# A nanobody against thioredoxin

A tryptophan sits just ahead of the two active-site cysteines of thioredoxin, a small redox protein. Its broad ring offers a binder a nonpolar surface to lean against and an NH group for hydrogen bonding.

Target sequence: MSEQIKHISDASFEQDVVKSDKPVLLDFWAEWCGPCKMIAPILDEVAKDYGDKLQIAKINVDENQATPAKFGVRGIPTLILFKNGAVAAQKVGALSKSQLTAFLDSHL

Starting nanobody: QVQLVESGGGLVQAGGSLRLSCAASGSTLSDYDMGWYRQAPGKQRELVAAILSSGSTHYADSVKGRFTLSRDNAKNTVYLQMNSLKPEDTAVYYCNVRLDKKYWGQGTQVTVSS

Backbone model:
């Protein structure tokens, strides 16, 4: 289902994000990150709300170091929206659902 | 590049306290997730404490309740307050960004005598 959140890696980034047929919202996270845990249920809700319009993906920065470095990710959580394999927008820090929806609606 | 300088180490008796400082130039530290690391002789460097750009903190189990990490944005500095120090805390202490670590500084030596 398109509402399912993908867990990606440095190795799968090309296939899962660059070659994606639809926009990808990529969440950079780690197990010890409290604010990352706060937005996790929000991401689940947004995945359902946006359906086929959006793919949500997650990459663990402790296990995957190349992708965060490539995109200059300095802190987590960071959300980067990719369209046609390129960065369209990004946000650093935890967001409320309404903030995330506004962010997505302005860039989708 | 973020240039980071550690300071505040020294010799202290067990049970004592030290405050380490991590000062940055060329970049705003509040934009980065930061960590304090330590390396004892013959051991690998280990994460001691982390502070997210959001202000949230995380501590290794071995230092929980004894060490406190804080940030002073006006001074562009991160601090590690170390209380109730033990001989096993003896190490060189380093600060660095949590992501995309390119350089390590000289560190600051902490020696805890019994």
């Amino acid at each position: 289902m398109s509402e399912q959140i993908k867990h990606i890696s440095d190795a799968s980034f090309e296939q899962d994000v660059v070659k994606s047929d639809k926009p990808v919202l990529l969440d950079f996270w780690a197990e010890w990150c409290g604010p990352c845990k706060m937005i996790a249920p929000i991401l689940d809700e947004v995945a359902k709300d946006y359906g086929d319009k959006l793919q949500i993906a997650k990459i663990n920065v402790d296990e995957n170091q190349a992708t965060p470095a490539k995109f200059g990710v300095r802190g987590i959580p960071t959300l980067i929206l990719f369209k046609n394999g390129a960065v369209a927008a990004q946000k650093v820090g935890a967001l409320s659902k309404s903030q995330l929806t506004a962010f997505l609606d302005s860039h989708l | 590049q973020v240039q980071l300088v550690e300071s505040g180490g020294g010799l202290v008796q067990a049970g004592g306290s030290l405050r380490l400082s991590c000062a940055a130039s060329g970049s705003t530290l509040s934009d980065y997730d930061m960590g304090w690391y330590r390396q004892a002789p013959g051991k690998q460097r280990e994460l001691v404490a982390a502070i997210l750009s959001s202000g949230s903190t995380h501590y290794a189990d071995s230092v929980k309740g004894r060490f406190t990490l804080s940030r002073d944005n006006a001074k562009n500095t991160v601090y590690l307050q170390m209380n109730s120090l033990k001989p096993e805390d003896t190490a060189v202490y380093y600060c660095n960004v949590r992501l995309d670590k390119k350089y390590w500084g000289q560190g600051t030596q902490v020696t805890v005598s019994s």

Residues are numbered sequentially along each chain, without an antibody numbering scheme. All structures and binding effects here are computed, and none is measured in a laboratory.

That tryptophan is the target's W32. The starting nanobody meets it and nearby P35 with CDR2, reaches the target's R74–I76 loop with CDR1, and touches both regions with CDR3. Each step makes one mutation in the baseline, the best design so far.

## 1. S to N at position 54

The binder's S54, in CDR2, only grazes the target's P35. The predicted affinity conferred by asparagine trails far behind the baseline's, so serine stays. The variant has no reliable pose, a loss that so faint a contact does not explain.

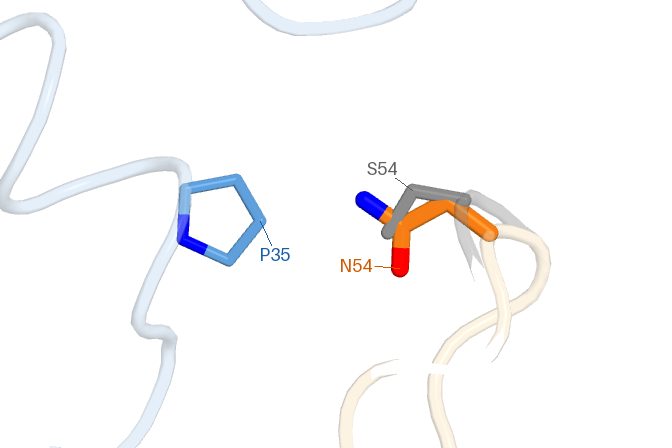
S to N at position 54 beside target P35, with the old side chain gray, the new one orange and target residues blue. Only one of the repeated predictions is pictured each time, with dashes for its possible hydrogen bonds; the text counts only contacts that most of the models share.

## 2. L to R at position 99

In CDR3, L99 rests against the target's V61, V73, R74 and G75. Given arginine, predicted binding drops sharply, and leucine is kept. No convincing pose emerges, probably because a long, charged side chain suits this largely nonpolar patch poorly.

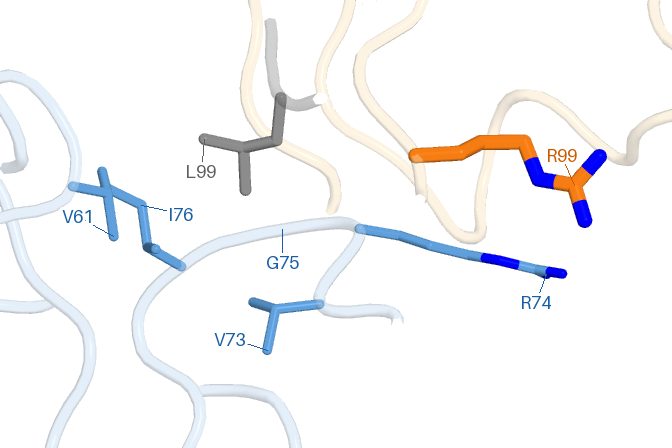
L to R at position 99, laid onto the earlier pose, with target V61 and V73–I76.

## 3. D to E at position 33

The binder's D33, in CDR1, makes a backbone-to-backbone hydrogen bond with the target's R74, lies against G75 and bonds to the I76 backbone. For modelled binding, glutamate is highly detrimental and is discarded. The pose becomes uncertain. Since the charge is unchanged, the extra methylene presumably puts the carboxylate out of position.

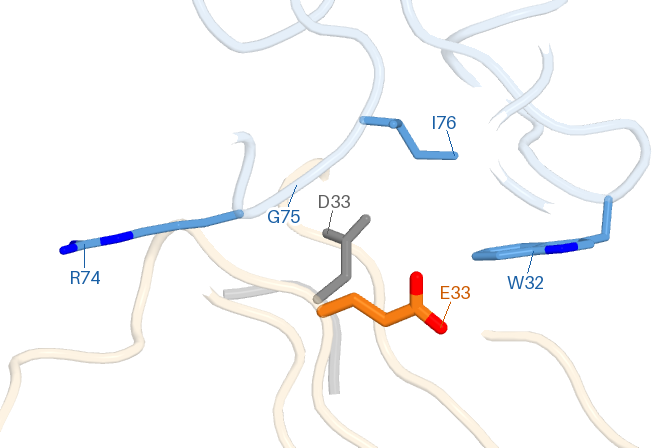
D to E at position 33, laid onto the earlier pose, with target W32 and R74–I76.

## 4. D to Y at position 31

D31, also in CDR1, forms a salt bridge with the target's R74. Expected affinity with tyrosine falls far short of the baseline's, so aspartate remains. No dependable pose is found, suggesting that the starting design leans on this charge pair.

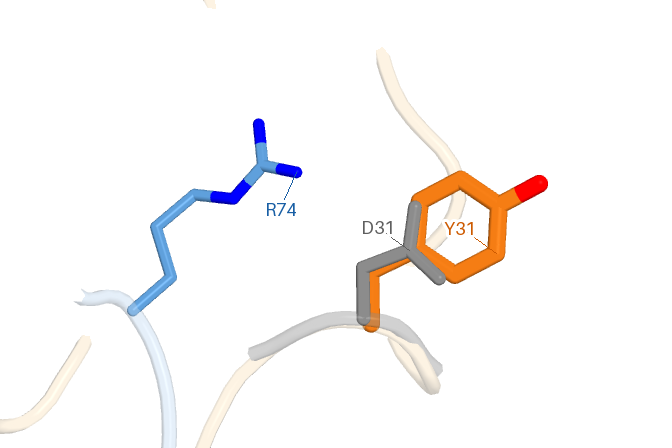
D to Y at position 31, with target R74.

## 5. S to Y at position 56

S56 of CDR2 touches only the target's P35. With tyrosine, predicted binding rises greatly, and this variant becomes the baseline. Y56 lies along the target's C33, G34 and P35 and hydrogen-bonds to the W32 backbone. The ring likely covers active-site surface that serine is too short to reach.

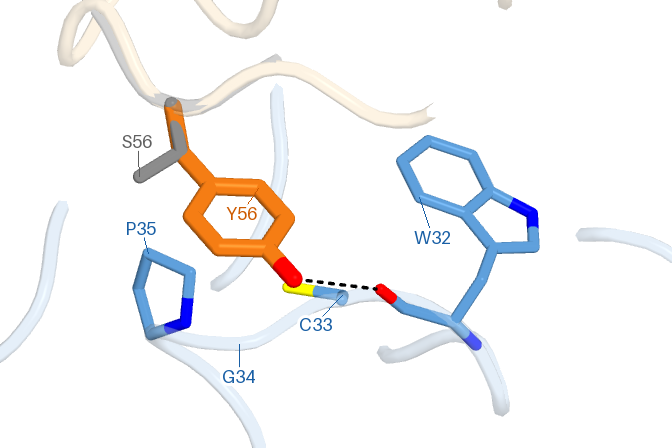
S to Y at position 56, with target W32–P35.

## 6. H to Y at position 58

H58 of CDR2 leans on the target's W32. Tyrosine is detrimental to computed binding, so histidine stays. Y58 still meets W32, the binder's L47 joins it, and Y56 gains a bond to the target's G34 backbone, but the binder's D31 loses its salt bridge to R74. The larger ring may shift the binder at a net cost.

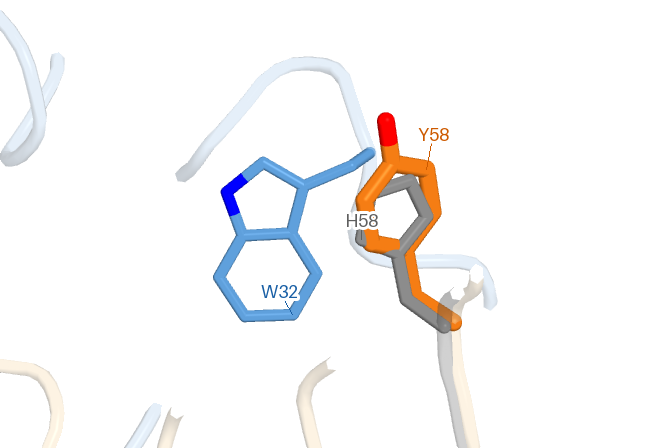
H to Y at position 58, with target W32.

## 7. D to P at position 100

D100 of CDR3 sits against the target's A69. The predicted affinity conferred by proline about equals the baseline's, and the mutation is not adopted. P100 only brushes the target's A69 and V73, while neighboring L99 loses contact with G75. Neither these contacts nor the charge at 100 appears decisive.

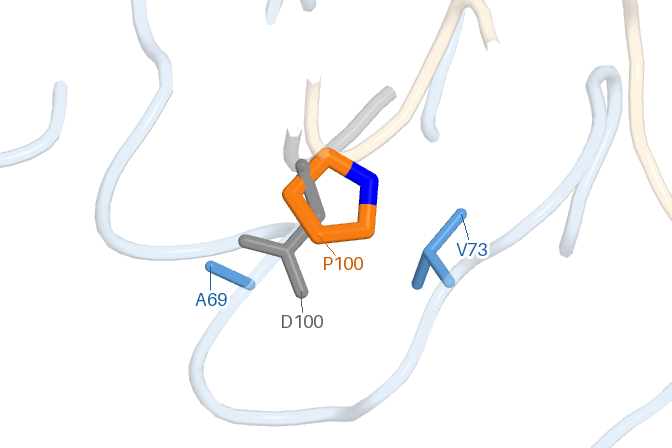
D to P at position 100, with target A69 and V73.

## 8. R to Y at position 98

R98 of CDR3 lies against the target's W32 and forms a salt bridge with D62. Given tyrosine, modelled binding rises, and Y98 joins Y56 in the baseline. It hydrogen-bonds to both W32 and D62 and contacts W32 and V61. A ring with a polar tip seems to suit this mixed surface well enough to outweigh the lost charge pair.

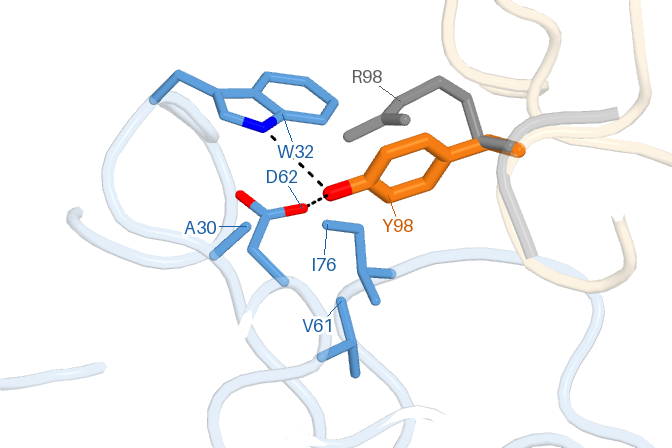
R to Y at position 98, with target A30, W32, V61, D62 and I76.

## 9. D to Y at position 31

In the current baseline, the binder's D31 has only slight contact with the target's R74. For predicted binding, tyrosine is now roughly neutral, and aspartate is retained. Y31 likewise just skims R74. The contrast with step 4 suggests that, with Y56 and Y98 present, the interface no longer depends on that salt bridge.

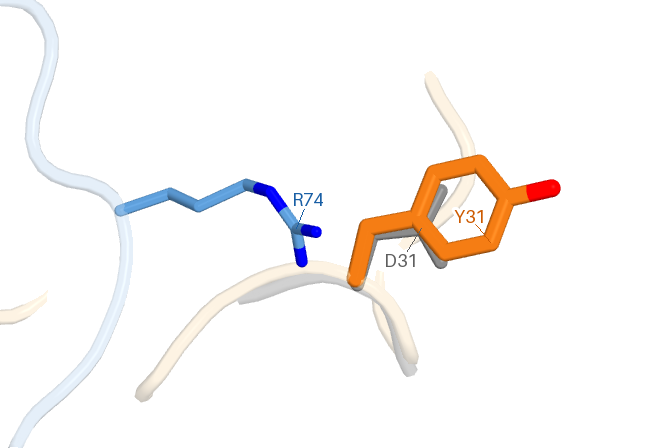
D to Y at position 31, with target R74.

## 10. D to N at position 33

The binder's D33 still holds the target's R74 and I76 backbones and touches G75. The computed affinity conferred by asparagine lags far behind the baseline's, so aspartate stays. N33 keeps the G75 contact but loses both hydrogen bonds. Together with step 3, this implies that the loop needs both the length and the carboxylate of aspartate.

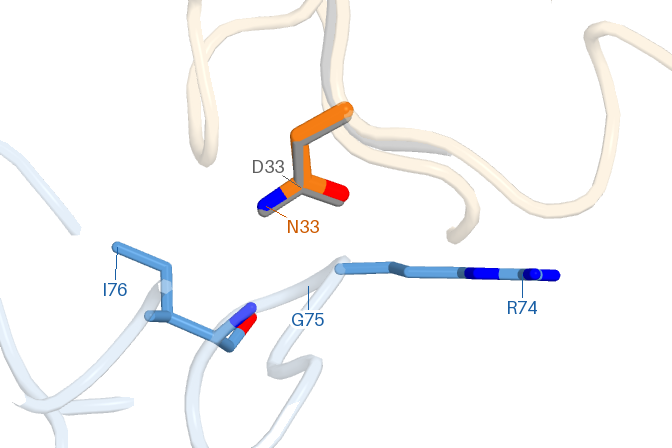
D to N at position 33, with target R74–I76.

## 11. Y to H at position 56

The binder's Y56 now spans the target's W32 through P35, bonding to the W32 and G34 backbones. With histidine, expected binding drops, and tyrosine is kept. H56 retains the G34 bond and touches W32 and P35, but loses the W32 bond and the packing against C33 and G34. The smaller ring probably covers too little.

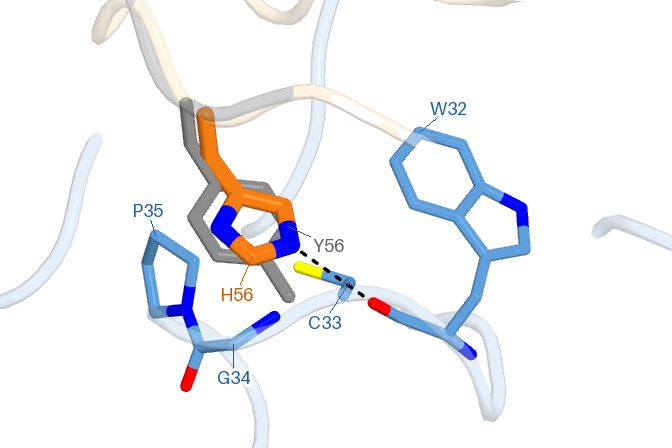
Y to H at position 56, with target W32–P35.

## 12. S to G at position 54

The binder's S54 remains at the fringe of the target's P35. For modelled binding, glycine is about neutral, leaving the baseline unchanged. G54 makes no lasting contact, while the binder's D100 picks up contact with the target's A69. The serine side chain appears dispensable, although asparagine fares badly in the starting design.

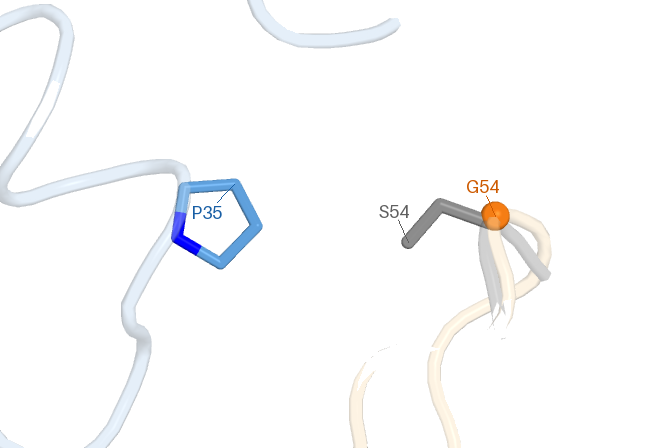
S to G at position 54, with target P35.

## 13. L to W at position 99

The binder's L99 now touches the target's V61 and all of V73 through I76. Predicted affinity with tryptophan is far below the baseline's, so leucine remains. W99 touches the same residues, so the contacts alone do not explain the loss. Its bulk may fit the space poorly.

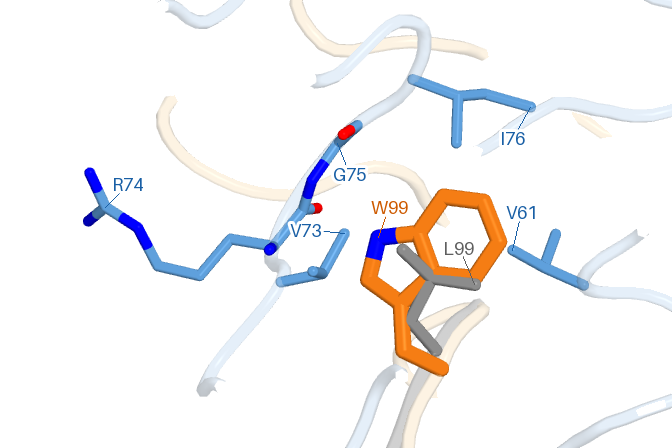
L to W at position 99, with target V61 and V73–I76.

## 14. L to S at position 52

L52 of CDR2 nestles among the target's W32, P35 and I76. Given serine, computed binding drops steeply, and the variant is set aside. The binder adopts a different pose, with S52 touching the target's A94 and bonding to its backbone. Leucine's nonpolar bulk likely helps hold the original arrangement.

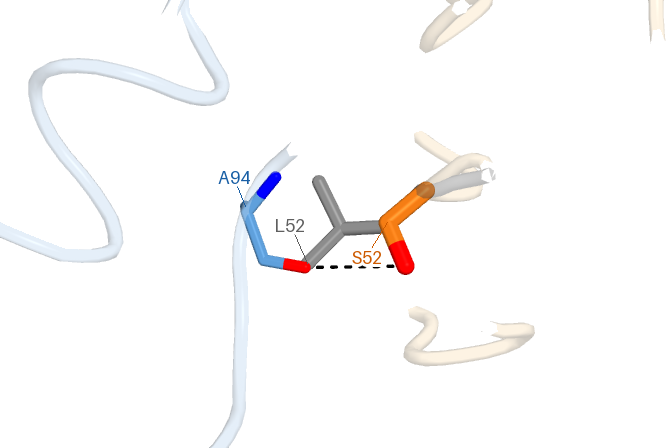
L to S at position 52, with the old binder laid onto the new pose and target A94 shown.

## 15. L to G at position 99

This mutation removes the binder side chain lying against the target's V61 and V73–I76. For predicted binding, glycine is severely detrimental, so L99 stays. No trustworthy pose results. Glycine presumably leaves the patch unfilled and loosens CDR3.

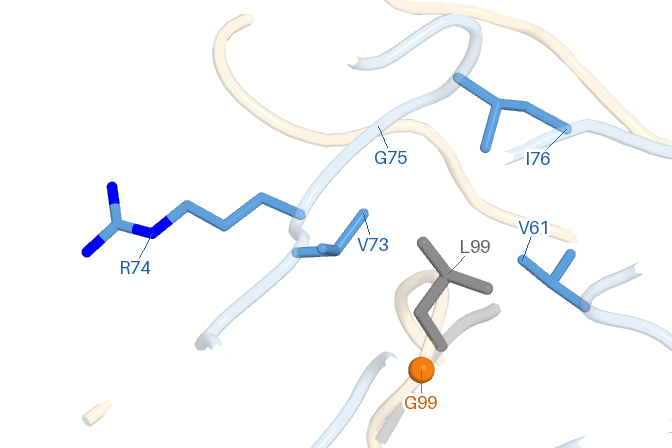
L to G at position 99, with target V61 and V73–I76.

## 16. L to G at position 52

Here glycine replaces the binder leucine that bridges the target's W32, P35 and I76. Its expected affinity trails the baseline's by a wide margin, and L52 is retained. The model settles on no clear pose, consistent with a need for nonpolar filling here.

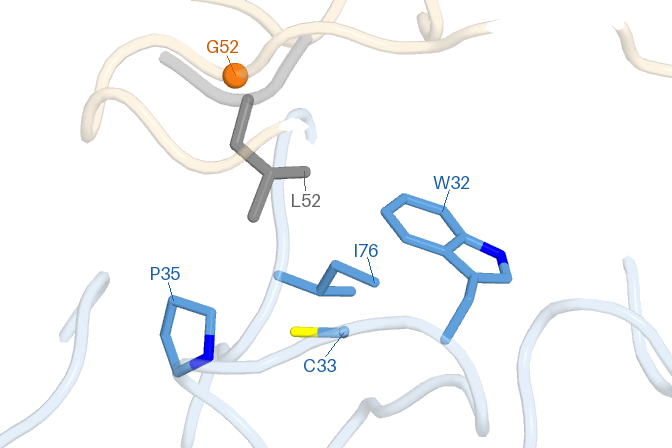
L to G at position 52, laid onto the earlier pose, with target W32, C33, P35 and I76.

## 17. L to R at position 52

Arginine takes the place of the binder's L52 among the target's W32, P35 and I76. Modelled binding drops heavily, so the baseline stands. The pose is again unresolved, probably because these nonpolar neighbors offer nothing to offset a buried charge.

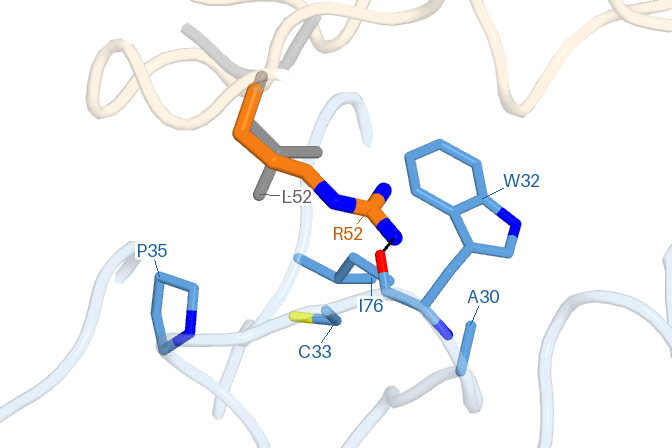
L to R at position 52, with target A30, W32, C33, P35 and I76.

## 18. S to I at position 53

S53 of CDR2 has no consistent contact with the target. For predicted binding, isoleucine is beneficial, and it enters the baseline. I53 only lightly touches the target's R74, G75 and V92, while the binder's Y32 regains the hydrogen bond to R74 seen in the starting design. The benefit may be partly indirect, through better seating of CDR1.

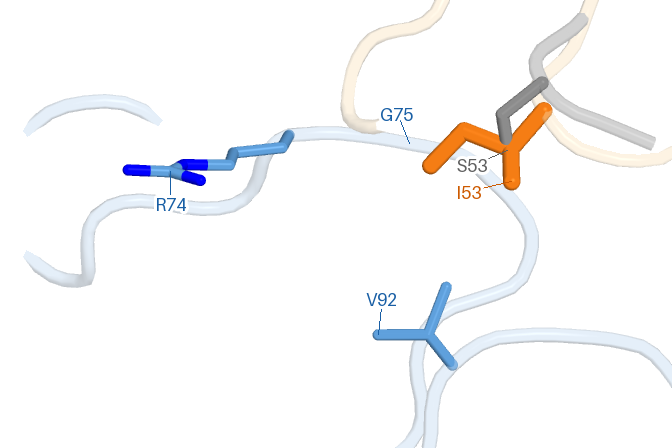
S to I at position 53, with target R74, G75 and V92.

## 19. L to F at position 52

The binder's L52 still contacts the target's W32, P35 and I76. The computed affinity conferred by phenylalanine is far lower than the baseline's, so leucine stays. F52 trades the target's P35 for C33, and the binder's I53 settles against G75. However, the binder's A50 and Y56 both lose contact with W32, including Y56's backbone bond. The ring seems to crowd its neighbors off the tryptophan.

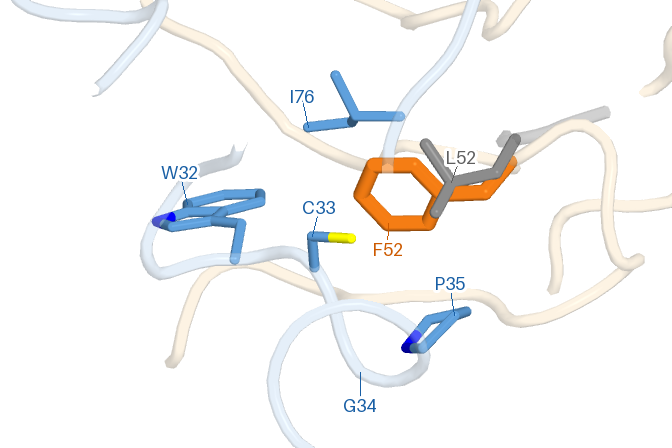
L to F at position 52, with target W32–P35 and I76.

## The resulting design

The best design carries three mutations: S to I at position 53, S to Y at position 56 and R to Y at position 98. It is predicted to bind far better than the starting nanobody, with a confidently modelled interface.

Final nanobody: QVQLVESGGGLVQAGGSLRLSCAASGSTLSDYDMGWYRQAPGKQRELVAAILISGYTHYADSVKGRFTLSRDNAKNTVYLQMNSLKPEDTAVYYCNVYLDKKYWGQGTQVTVSS

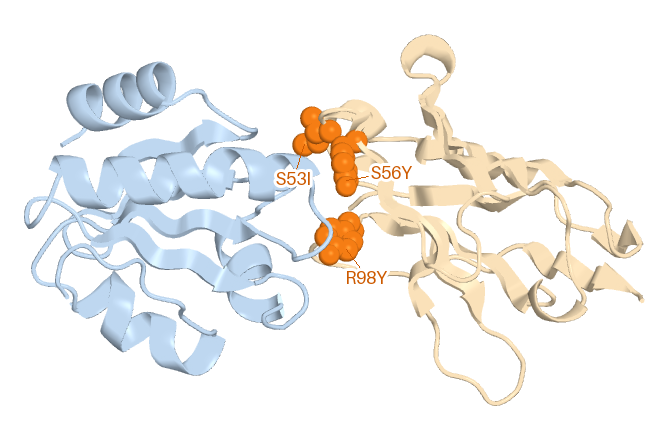
The whole final complex, with the target pale blue, the binder pale orange and the side chains that differ from the start as orange spheres.

## What this target wants

The predictions favor surrounding the target's W32, here with the binder's A50, L52, Y56, H58 and Y98. Tyrosine is preferred at 56 and 98, where it combines packing with hydrogen bonds, to the active-site backbone from 56 and to W32 and D62 from 98. Histidine is preferred over tyrosine at 58.

They also favor medium-sized aliphatic side chains at binder positions 52 and 99. Leucine outperforms every replacement tried at both, so tiny, charged and aromatic residues are best avoided there.

Along the target's R74–I76 loop, the models favor aspartate at binder position 33, where even glutamate and asparagine are costly. The binder's Y32 adds a bond to R74, and isoleucine is preferred over serine at 53. Binder positions 31, 54 and 100 look more permissive in the improved designs, but tolerance can depend on the rest of the interface: tyrosine at 31 and asparagine at 54 are both predicted to weaken the starting design severely.